# Antibody Fv design against a Basidiomycota glutathione peroxidase

Target, glutathione peroxidase: MTSEEIKKKVEDAINDHAIVAFTKSHCPYCKATKKTFEELNKEIHVVELDQCEDGAEIQAYLKTKTGQGTVPNIFIHQNHIGGNSDLQKLKEEGELLKMFH

Starting Fv, numbered sequentially within VH and VL: VH: EVKLVESGGGLVQPGGSLSLSCAASGFTFSHYAMTWVRQPPGKALEWLALIRNKGLGETTEYSASVKGRFTISRDNSQSILYLQMNALRAEDSATYYCTRRQSLVIPSGYWGQGTTLTVSS VL: DIQMTQSPASLSVSVGETVTITCRATKNIHRYLAWYQQKQGRSPQLLVYAASNLADGVPSRFSGSGSGTQFSLRINSLQSEDFGNYYCQHAGLFTWTFGGGTKLEIK

Modelled complex:
């Protein structure tokens, strides 16, 4: 895919879903992220980068967009949340539920 | 290309009011939190206010120095950020910048050129 | 609230020297710290984000380090174009604070 097609694919995923996580299937931190939203009864849209033919290009675009090149890469209502450690910090501080209004 | 252009600065008497605007282009405005930052002549940068994106309900945060006097707002259809400033004081004299919060880790990734407010009798 | 104490307030150094500017937070802010450069008459420009990541286009002679409450910006082999003001900034979801700034004068 062209760089514009990669950008559009990423932006559409973020725009079209309230909660999006870009992940890899073998990543324990990605599993922890999925578990956290499951416990909150929140549906997430998951893009498994190691299961996509263009996963490396998507990950590179996310680095440019957010400054984060690692997985999981989490968005809630189009806001970049960060990785699993950032998500757990928001949960522990009681701030995560505020993002769901 | 991301572009932010502030306007509306000028000379105001103490106790007066003024509204600043920031025209945004080159990105989907409604998806980003926006902030105002000011800098008095020769002084440090001071964060003033933030308004969250549409997805987070456009909720706002204010610094203690302006809370109750300043109001941040946005018009997502026109891609304009506003700062309504009331009960102005001499210490509000500064250059005012709008900034875009790019991500959790990049709090002010893009800056406008600034607009200058002078509060003087 | 979180306060950021930046030091030194000013520095006068020669081209080619190494400079370190520090920023201290009153609470643990993890890695949520950015550094900005502001040249006279210009808007600030991002140098470092997430404590240690260089923004695009920033020369490799700049580096950031630290976490928690203590952070540093280091400039190796200082160049004449590096003079100006430097600011640290913490931002979380609900709080935002700049440091007091460091004026870097090159001699």
């Amino acid at each position: 895919m062209t760089s514009e097609e990669i950008k559009k694919k990423v932006e559409d995923a973020i725009n079209d879903h309230a909660i999006v996580a870009f992940t890899k299937s073998h990543c324990p931190y990605c599993k922890a992220t999925k578990k956290t939203f499951e416990e909150l009864n929140k549906e997430i849209h998951v893009v498994e980068l190691d299961q996509c033919e263009d996963g490396a290009e998507i990950q590179a675009y996310l680095k440019t967009k957010t400054g984060q090149g690692t997985v999981p890469n989490i968005f809630i209502h189009q806001n970049h949340i960060g990785g699993n450690s950032d998500l757990q910090k928001l949960k522990e501080e009681g701030e995560l539920l505020k993002m769901f209004h | 290309e991301v572009k932010l252009v502030e306007s509306g600065g000028g000379l105001v008497q103490p106790g007066g009011s003024l509204s600043l605007s920031c025209a945004a282009s080159g990105f989907t405005f409604s998806h980003y939190a926006m902030t105002w930052v000011r800098q008095p002549p020769g002084k440090a940068l001071e964060w003033l206010a933030l308004i969250r994106n549409k997805g987070l309900g456009e909720t706002t945060e204010y610094s203690a120095s302006v809370k109750g006097r300043f109001t941040i707002s946005r018009d997502n259809s026109q891609s304009i950020l506003y700062l309504q400033m009331n009960a102005l004081r001499a210490e509000d004299s500064a250059t005012y910048y709008c900034t875009r919060r790019q991500s959790l880790v990049i709090p002010s990734g893009y800056w406008g050129q600034g607009t200058t407010l002078t509060v003087s009798s | 609230d979180i306060q950021m104490t930046q030091s030194p307030a000013s520095l006068s150094v020669s081209v080619g020297e190494t400079v370190t500017i520090t920023c201290r937070a009153t609470k643990n802010i993890h890695r949520y710290l950015a550094w900005y450069q502001q040249k006279q008459g210009r808007s600030p420009q991002l140098l470092v984000y997430a404590a240690s990541n260089l923004a695009d286009g920033v020369p490799s002679r700049f580096s950031g380090s630290g976490s928690g409450t203590q952070f540093s910006l280091r400039i190796n082999s200082l160049q004449s174009e590096d003079f100006g003001n430097y600011y640290c900034q913490h931002a979380g979801l609900f709080t935002w604070t700049f440091g007091g700034g460091t004026k870097l004068e090159i001699k």

Nothing was tested at the bench: all structures and binding outcomes were computed.

Round 1. The change was Y to V at VL position 49, a framework tyrosine that hydrogen-bonded to target K63 and lay against G67. The variant showed reduced predicted binding, so the starting design remained the current lead. Valine made no stable contact, VH S103 lost target T66, and VH H31 stopped resting on target N15. Valine was probably too short to support this edge of the interface.

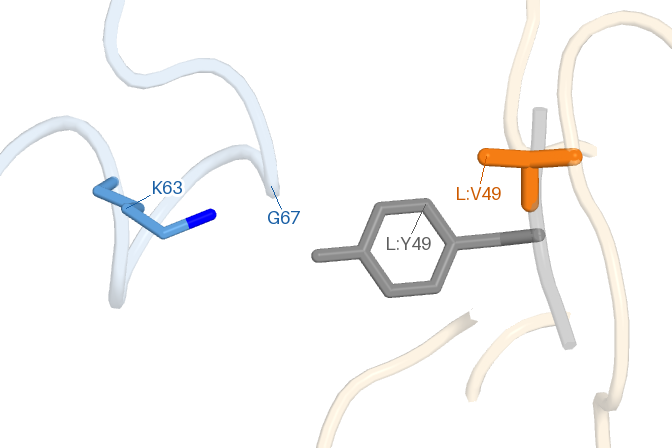
Y to V at VL 49, with the old side chain gray, the new one orange, and target K63 and G67 blue. Each close-up shows one of several predicted models, with close polar atoms joined by dashes; the text goes by what most predictions agree on, which may be fewer bonds.

Round 2. Next came E to D at VH position 58, a CDR-H2 residue with no lasting target contact. It helped modelled binding and was carried forward. The shorter aspartate did not engage the target either, so the contacts left the gain unexplained.

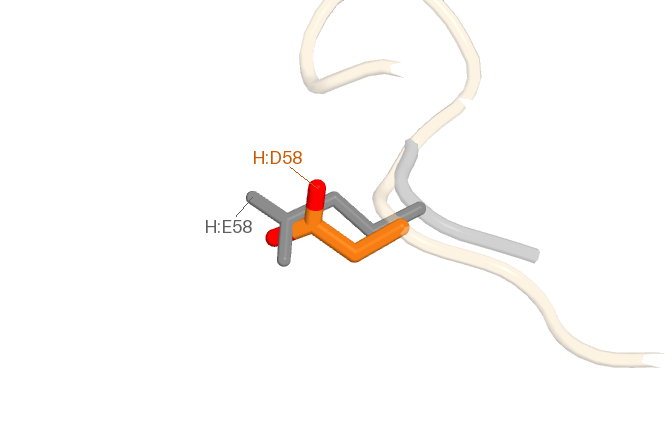
E to D at VH 58, with no target residue close enough to show.

Round 3. R to Y at VL position 31 replaced a CDR-L1 arginine that formed a salt bridge with target D86. This was a predicted gain for binding and was kept. Tyrosine hydrogen-bonded to the same aspartate, perhaps satisfying it at a lower cost in shed water than a charged side chain paid.

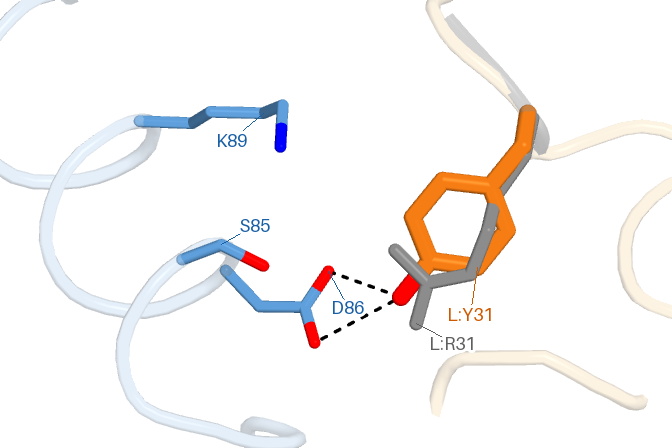
R to Y at VL 31, with target S85, D86 and K89.

Round 4. G to A at VH position 55 was paired with W to A at VL position 96. The glycine only grazed target H77, and the tryptophan had no stable target contact. The variant showed improved predicted binding and became the current lead. VH A55 rested against target H77, while VL A96 made no lasting contact. VH N53 gained a hydrogen bond to target Q78, VL F94 moved from target E95 to N79 and M99, and VH L56 left target N79. The added methyl plausibly tightened the fit, but neither change was tested alone.

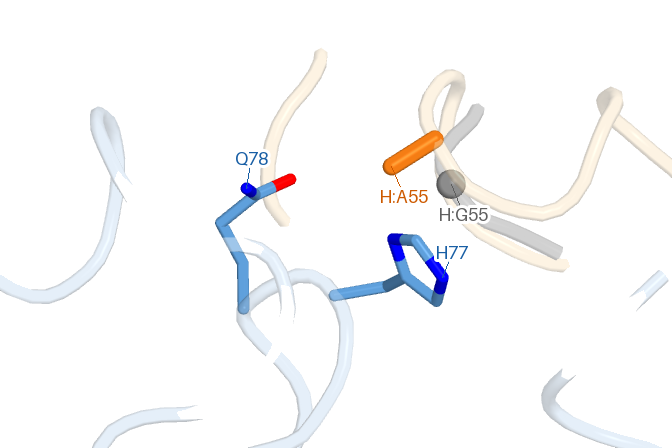
G to A at VH 55, with target H77 and Q78.

Round 5. Y to Q at VH position 32 came with V to T at VH position 105. The tyrosine hydrogen-bonded to target K65, and the valine brushed T66. Together they hurt modelled binding badly and were dropped. Glutamine lost the bond, threonine only skimmed target D86, and VH S103 left target T66. Despite new contacts elsewhere, the hold on target K65 and T66 seemed to suffer, through either change or both.

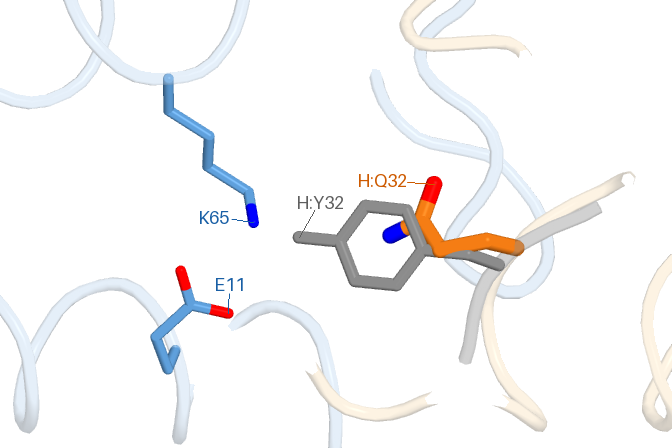
Y to Q at VH 32, with target E11 and K65.

Round 6. The changes were Q to E at VH position 102 and Y to L at VL position 49. The glutamine hydrogen-bonded to the backbone of target T64 and K65, and the tyrosine to target K63 and the backbone of G67, which it also lay against. The pair was about neutral for predicted binding and was not kept. Those bonds disappeared and glutamate merely grazed target K65, but leucine still covered G67. Reaching G67, which valine had not done, may have mattered more than the bonds.

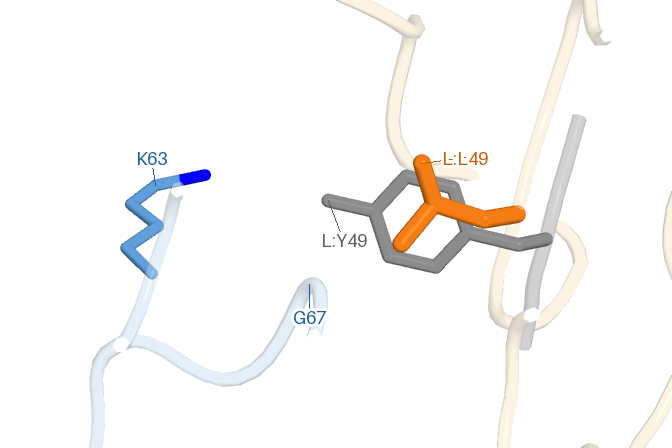
Y to L at VL 49, with target K63 and G67.

Round 7. N to K at VH position 53 replaced a CDR-H2 asparagine that hydrogen-bonded to target Q78, N79 and the H77 backbone. The variant showed greatly reduced predicted binding and was discarded. It could not be placed reliably on the target. A long, charged lysine probably could not substitute for a compact amide that both donates and accepts hydrogen bonds.

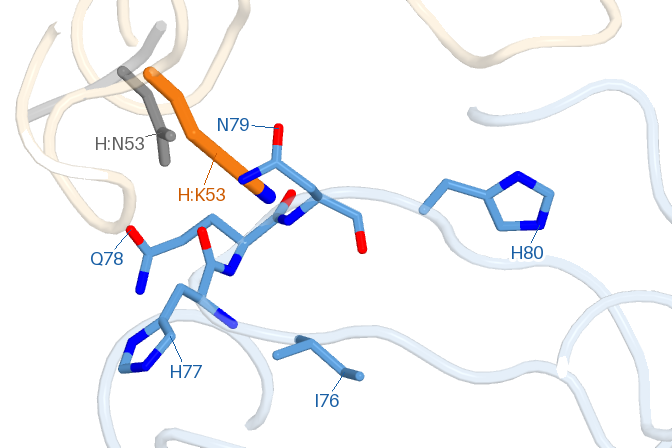
N to K at VH 53, overlaid on the earlier pose, with target I76 through H80.

Round 8. Next was L to F at VH position 104 in CDR-H3. The leucine sat against target H80, I81 and D86, with its backbone hydrogen-bonded to H80. The change hurt computed binding severely and was dropped. Phenylalanine kept a backbone bond and the I81 contact, but its side chain traded target H80 and D86 for L90. VL L93 lost target I81 and M99, suggesting that the ring crowded its neighbours.

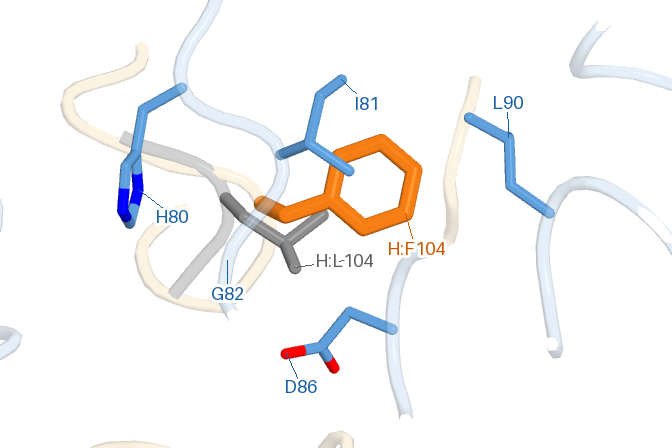
L to F at VH 104, with target H80, I81, D86 and L90.

Round 9. T to E at VH position 28 altered a CDR-H1 residue with no persistent target contact. It was roughly binding-neutral in the prediction, and the current lead stood. Although VL L93 lost target I81, glutamate itself engaged nothing, so its charge probably sat too far away to matter.

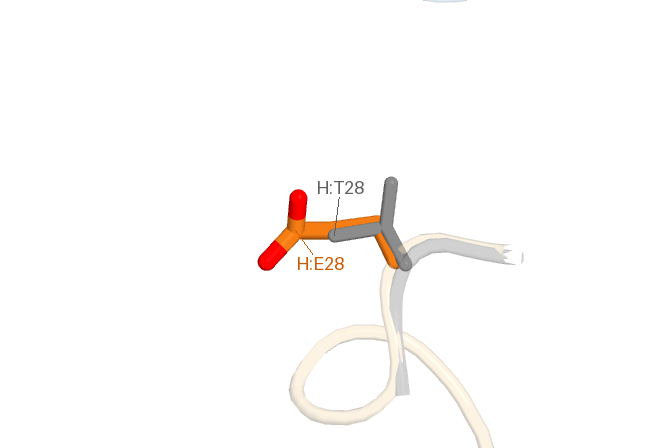
T to E at VH 28, with no target residue close enough to show.

Round 10. Y to L at VL position 31 replaced the tyrosine hydrogen-bonded to target D86. The variant showed reduced predicted binding, so tyrosine stayed. Leucine found no stable contact, and VH L104 stopped resting on target H80. Unlike arginine or tyrosine, leucine offered the aspartate no hydrogen-bond donor, which likely explained the loss.

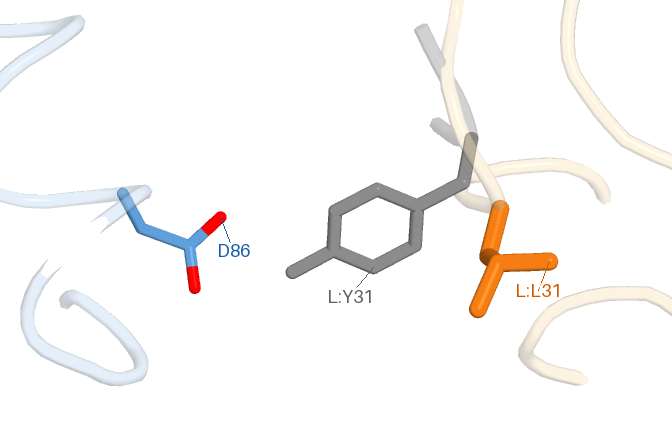
Y to L at VL 31, with target D86.

Round 11. This round took up F to H at VL position 94, a CDR-L3 residue lying against target N79 and M99. It hurt modelled binding sharply and was not kept. Histidine turned to hydrogen-bond with target E95, while VH L104 lost its bond to target H80 and its contact with D86. The polar ring was probably a poorer partner for the methionine.

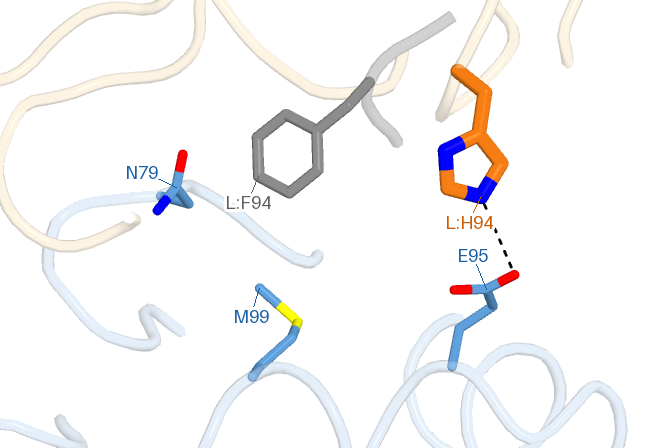
F to H at VL 94, with target N79, E95 and M99.

Round 12. I to W at VH position 106 enlarged a CDR-H3 residue that lightly touched target T66 and G67. This was a large predicted loss, and isoleucine stayed. Tryptophan made fuller contact with both, but the bonds from VH N53 to target Q78 and from VH L104 to target H80 were lost. Its bulk may have pushed the loops out of position.

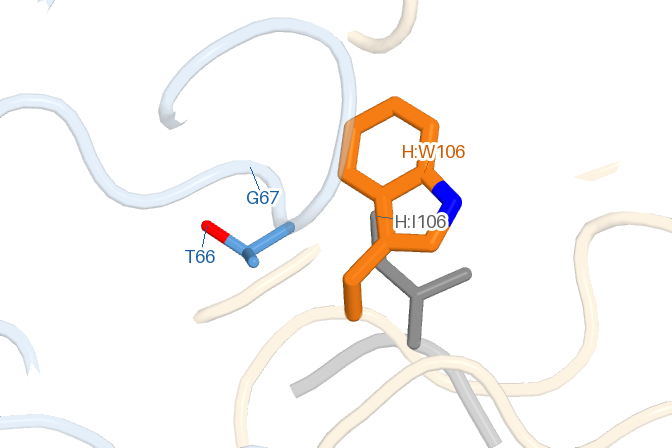
I to W at VH 106, with target T66 and G67.

Round 13. A to Y at VH position 55 replaced the alanine resting on target H77. The variant showed much weaker predicted binding and was set aside. No dependable bound arrangement emerged. A space that accepted glycine or alanine was probably too small for tyrosine.

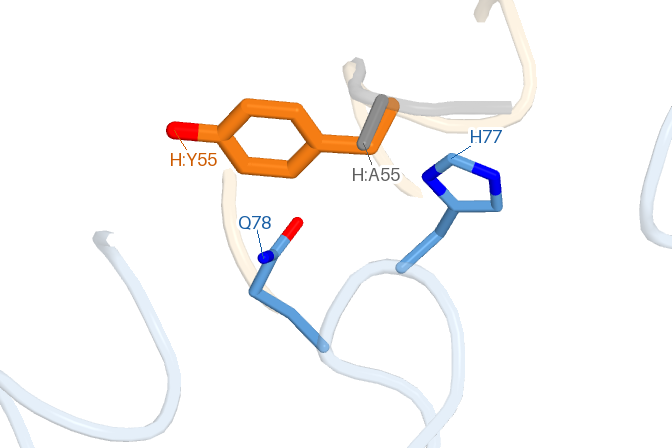
A to Y at VH 55, with target H77 and Q78.

Round 14. L to Y at VH position 104 came with H to W at VL position 30. The leucine contacted target H80, I81 and D86, and the histidine lay against K89. The pair hurt computed binding greatly and was dropped. Tryptophan still met target K89. Tyrosine kept a backbone bond to target H80, but its ring shifted to L90, and VH S103 lost target T66. The resemblance to round 8 suggested excess bulk at VH 104, though the VL change could have contributed.

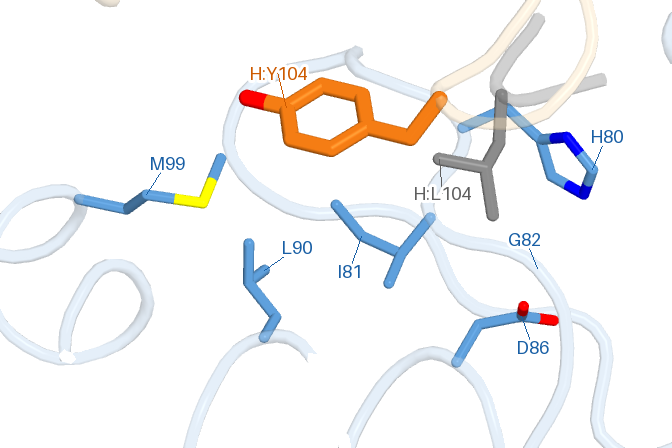
L to Y at VH 104, with target H80, I81, D86 and L90.

Round 15. S to K at VH position 103 replaced a CDR-H3 serine that nestled against target T66 and H80 and hydrogen-bonded to the T66 backbone. It was a heavy loss for predicted binding, so serine stayed. The variant's position on the target was uncertain, possibly because lysine could not fit between those residues.

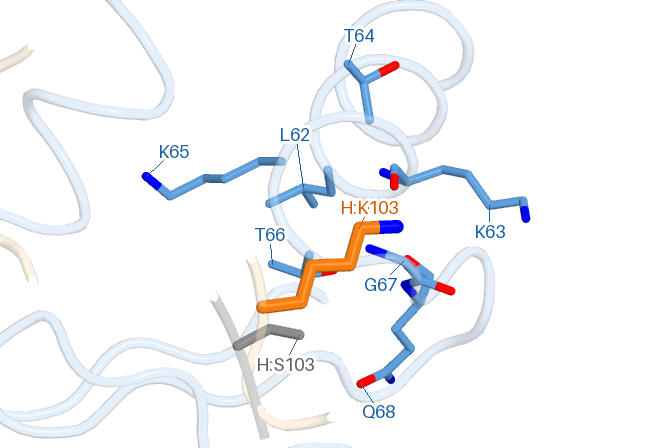
S to K at VH 103, overlaid on the earlier pose, with target L62 through Q68.

Round 16. The changes were H to Y at VH position 31 and L to N at VH position 56. The histidine hydrogen-bonded to target N15 and touched Q78, while the leucine lay against target H77 and M99. The variant showed far lower predicted binding and was discarded. With no reliable complex to inspect, either added bulk or lost hydrophobic contact could have been responsible.

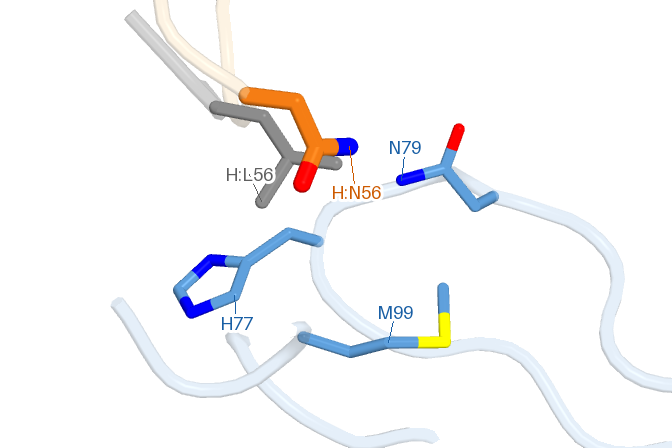
L to N at VH 56, with target H77, N79 and M99.

Round 17. Next came L to I at VH position 104, the residue against target H80, I81 and D86. It left modelled binding about the same, and leucine was retained. Isoleucine gave up target D86 but kept H80, I81 and the backbone bond. An aliphatic side chain of this size appeared sufficient.

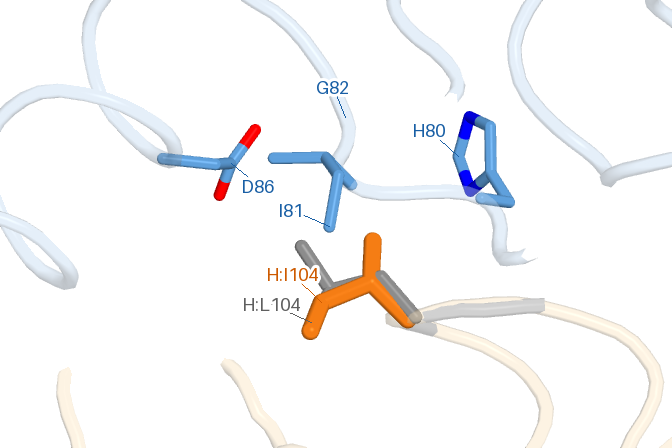
L to I at VH 104, with target H80, I81, G82 and D86.

Round 18. N to S at VH position 53 was combined with L to Q at VH position 56. The asparagine hydrogen-bonded to target H77, Q78 and N79, and the leucine covered target H77 and M99. The pair was a large predicted loss and was dropped. No trustworthy pose was found. Serine may have been too short, glutamine too polar, or both.

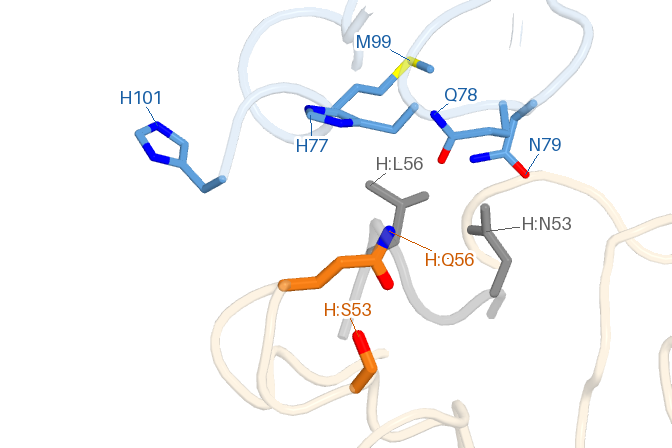
N to S at VH 53 and L to Q at VH 56, with target H77, Q78, N79 and M99.

The best design came from round 4 and was predicted to bind far better than the start. It carried G to A at VH 55, E to D at VH 58, R to Y at VL 31 and W to A at VL 96.

Final Fv: VH: EVKLVESGGGLVQPGGSLSLSCAASGFTFSHYAMTWVRQPPGKALEWLALIRNKALGDTTEYSASVKGRFTISRDNSQSILYLQMNALRAEDSATYYCTRRQSLVIPSGYWGQGTTLTVSS VL: DIQMTQSPASLSVSVGETVTITCRATKNIHYYLAWYQQKQGRSPQLLVYAASNLADGVPSRFSGSGSGTQFSLRINSLQSEDFGNYYCQHAGLFTATFGGGTKLEIK

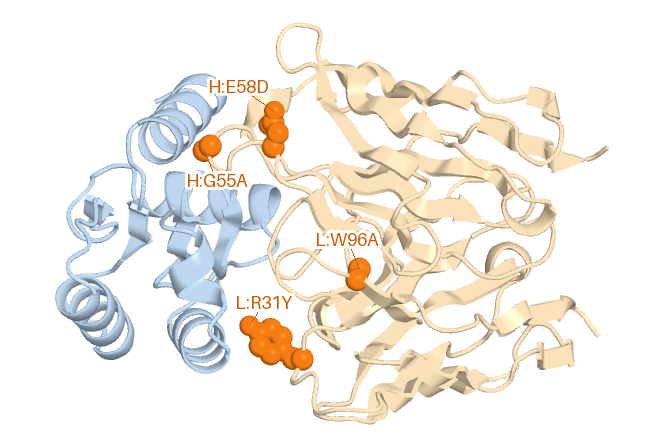
The final complex, with the target pale blue, the binder pale orange and side chains differing from the start as orange spheres.

For this target, the predictions favored compact side chains along its H77 to I81 stretch: a hydrogen-bonding asparagine at VH 53, small residues at VH 55 and 103, and leucine or isoleucine at VH 104. Around these, they favored tyrosine at VL 31 as a donor to target D86, phenylalanine at VL 94 against target N79 and M99, and apparently enough length at VL 49 to reach target G67. VH H31, Y32 and L56 also looked worth preserving, though they were altered only in paired changes.

The predictions argued against lysine at VH 53 or 103, a polar ring at VL 94, and large aromatics at VH 55, 104 or 106. Extra contact from a bigger side chain did not pay when established contacts were lost along with it.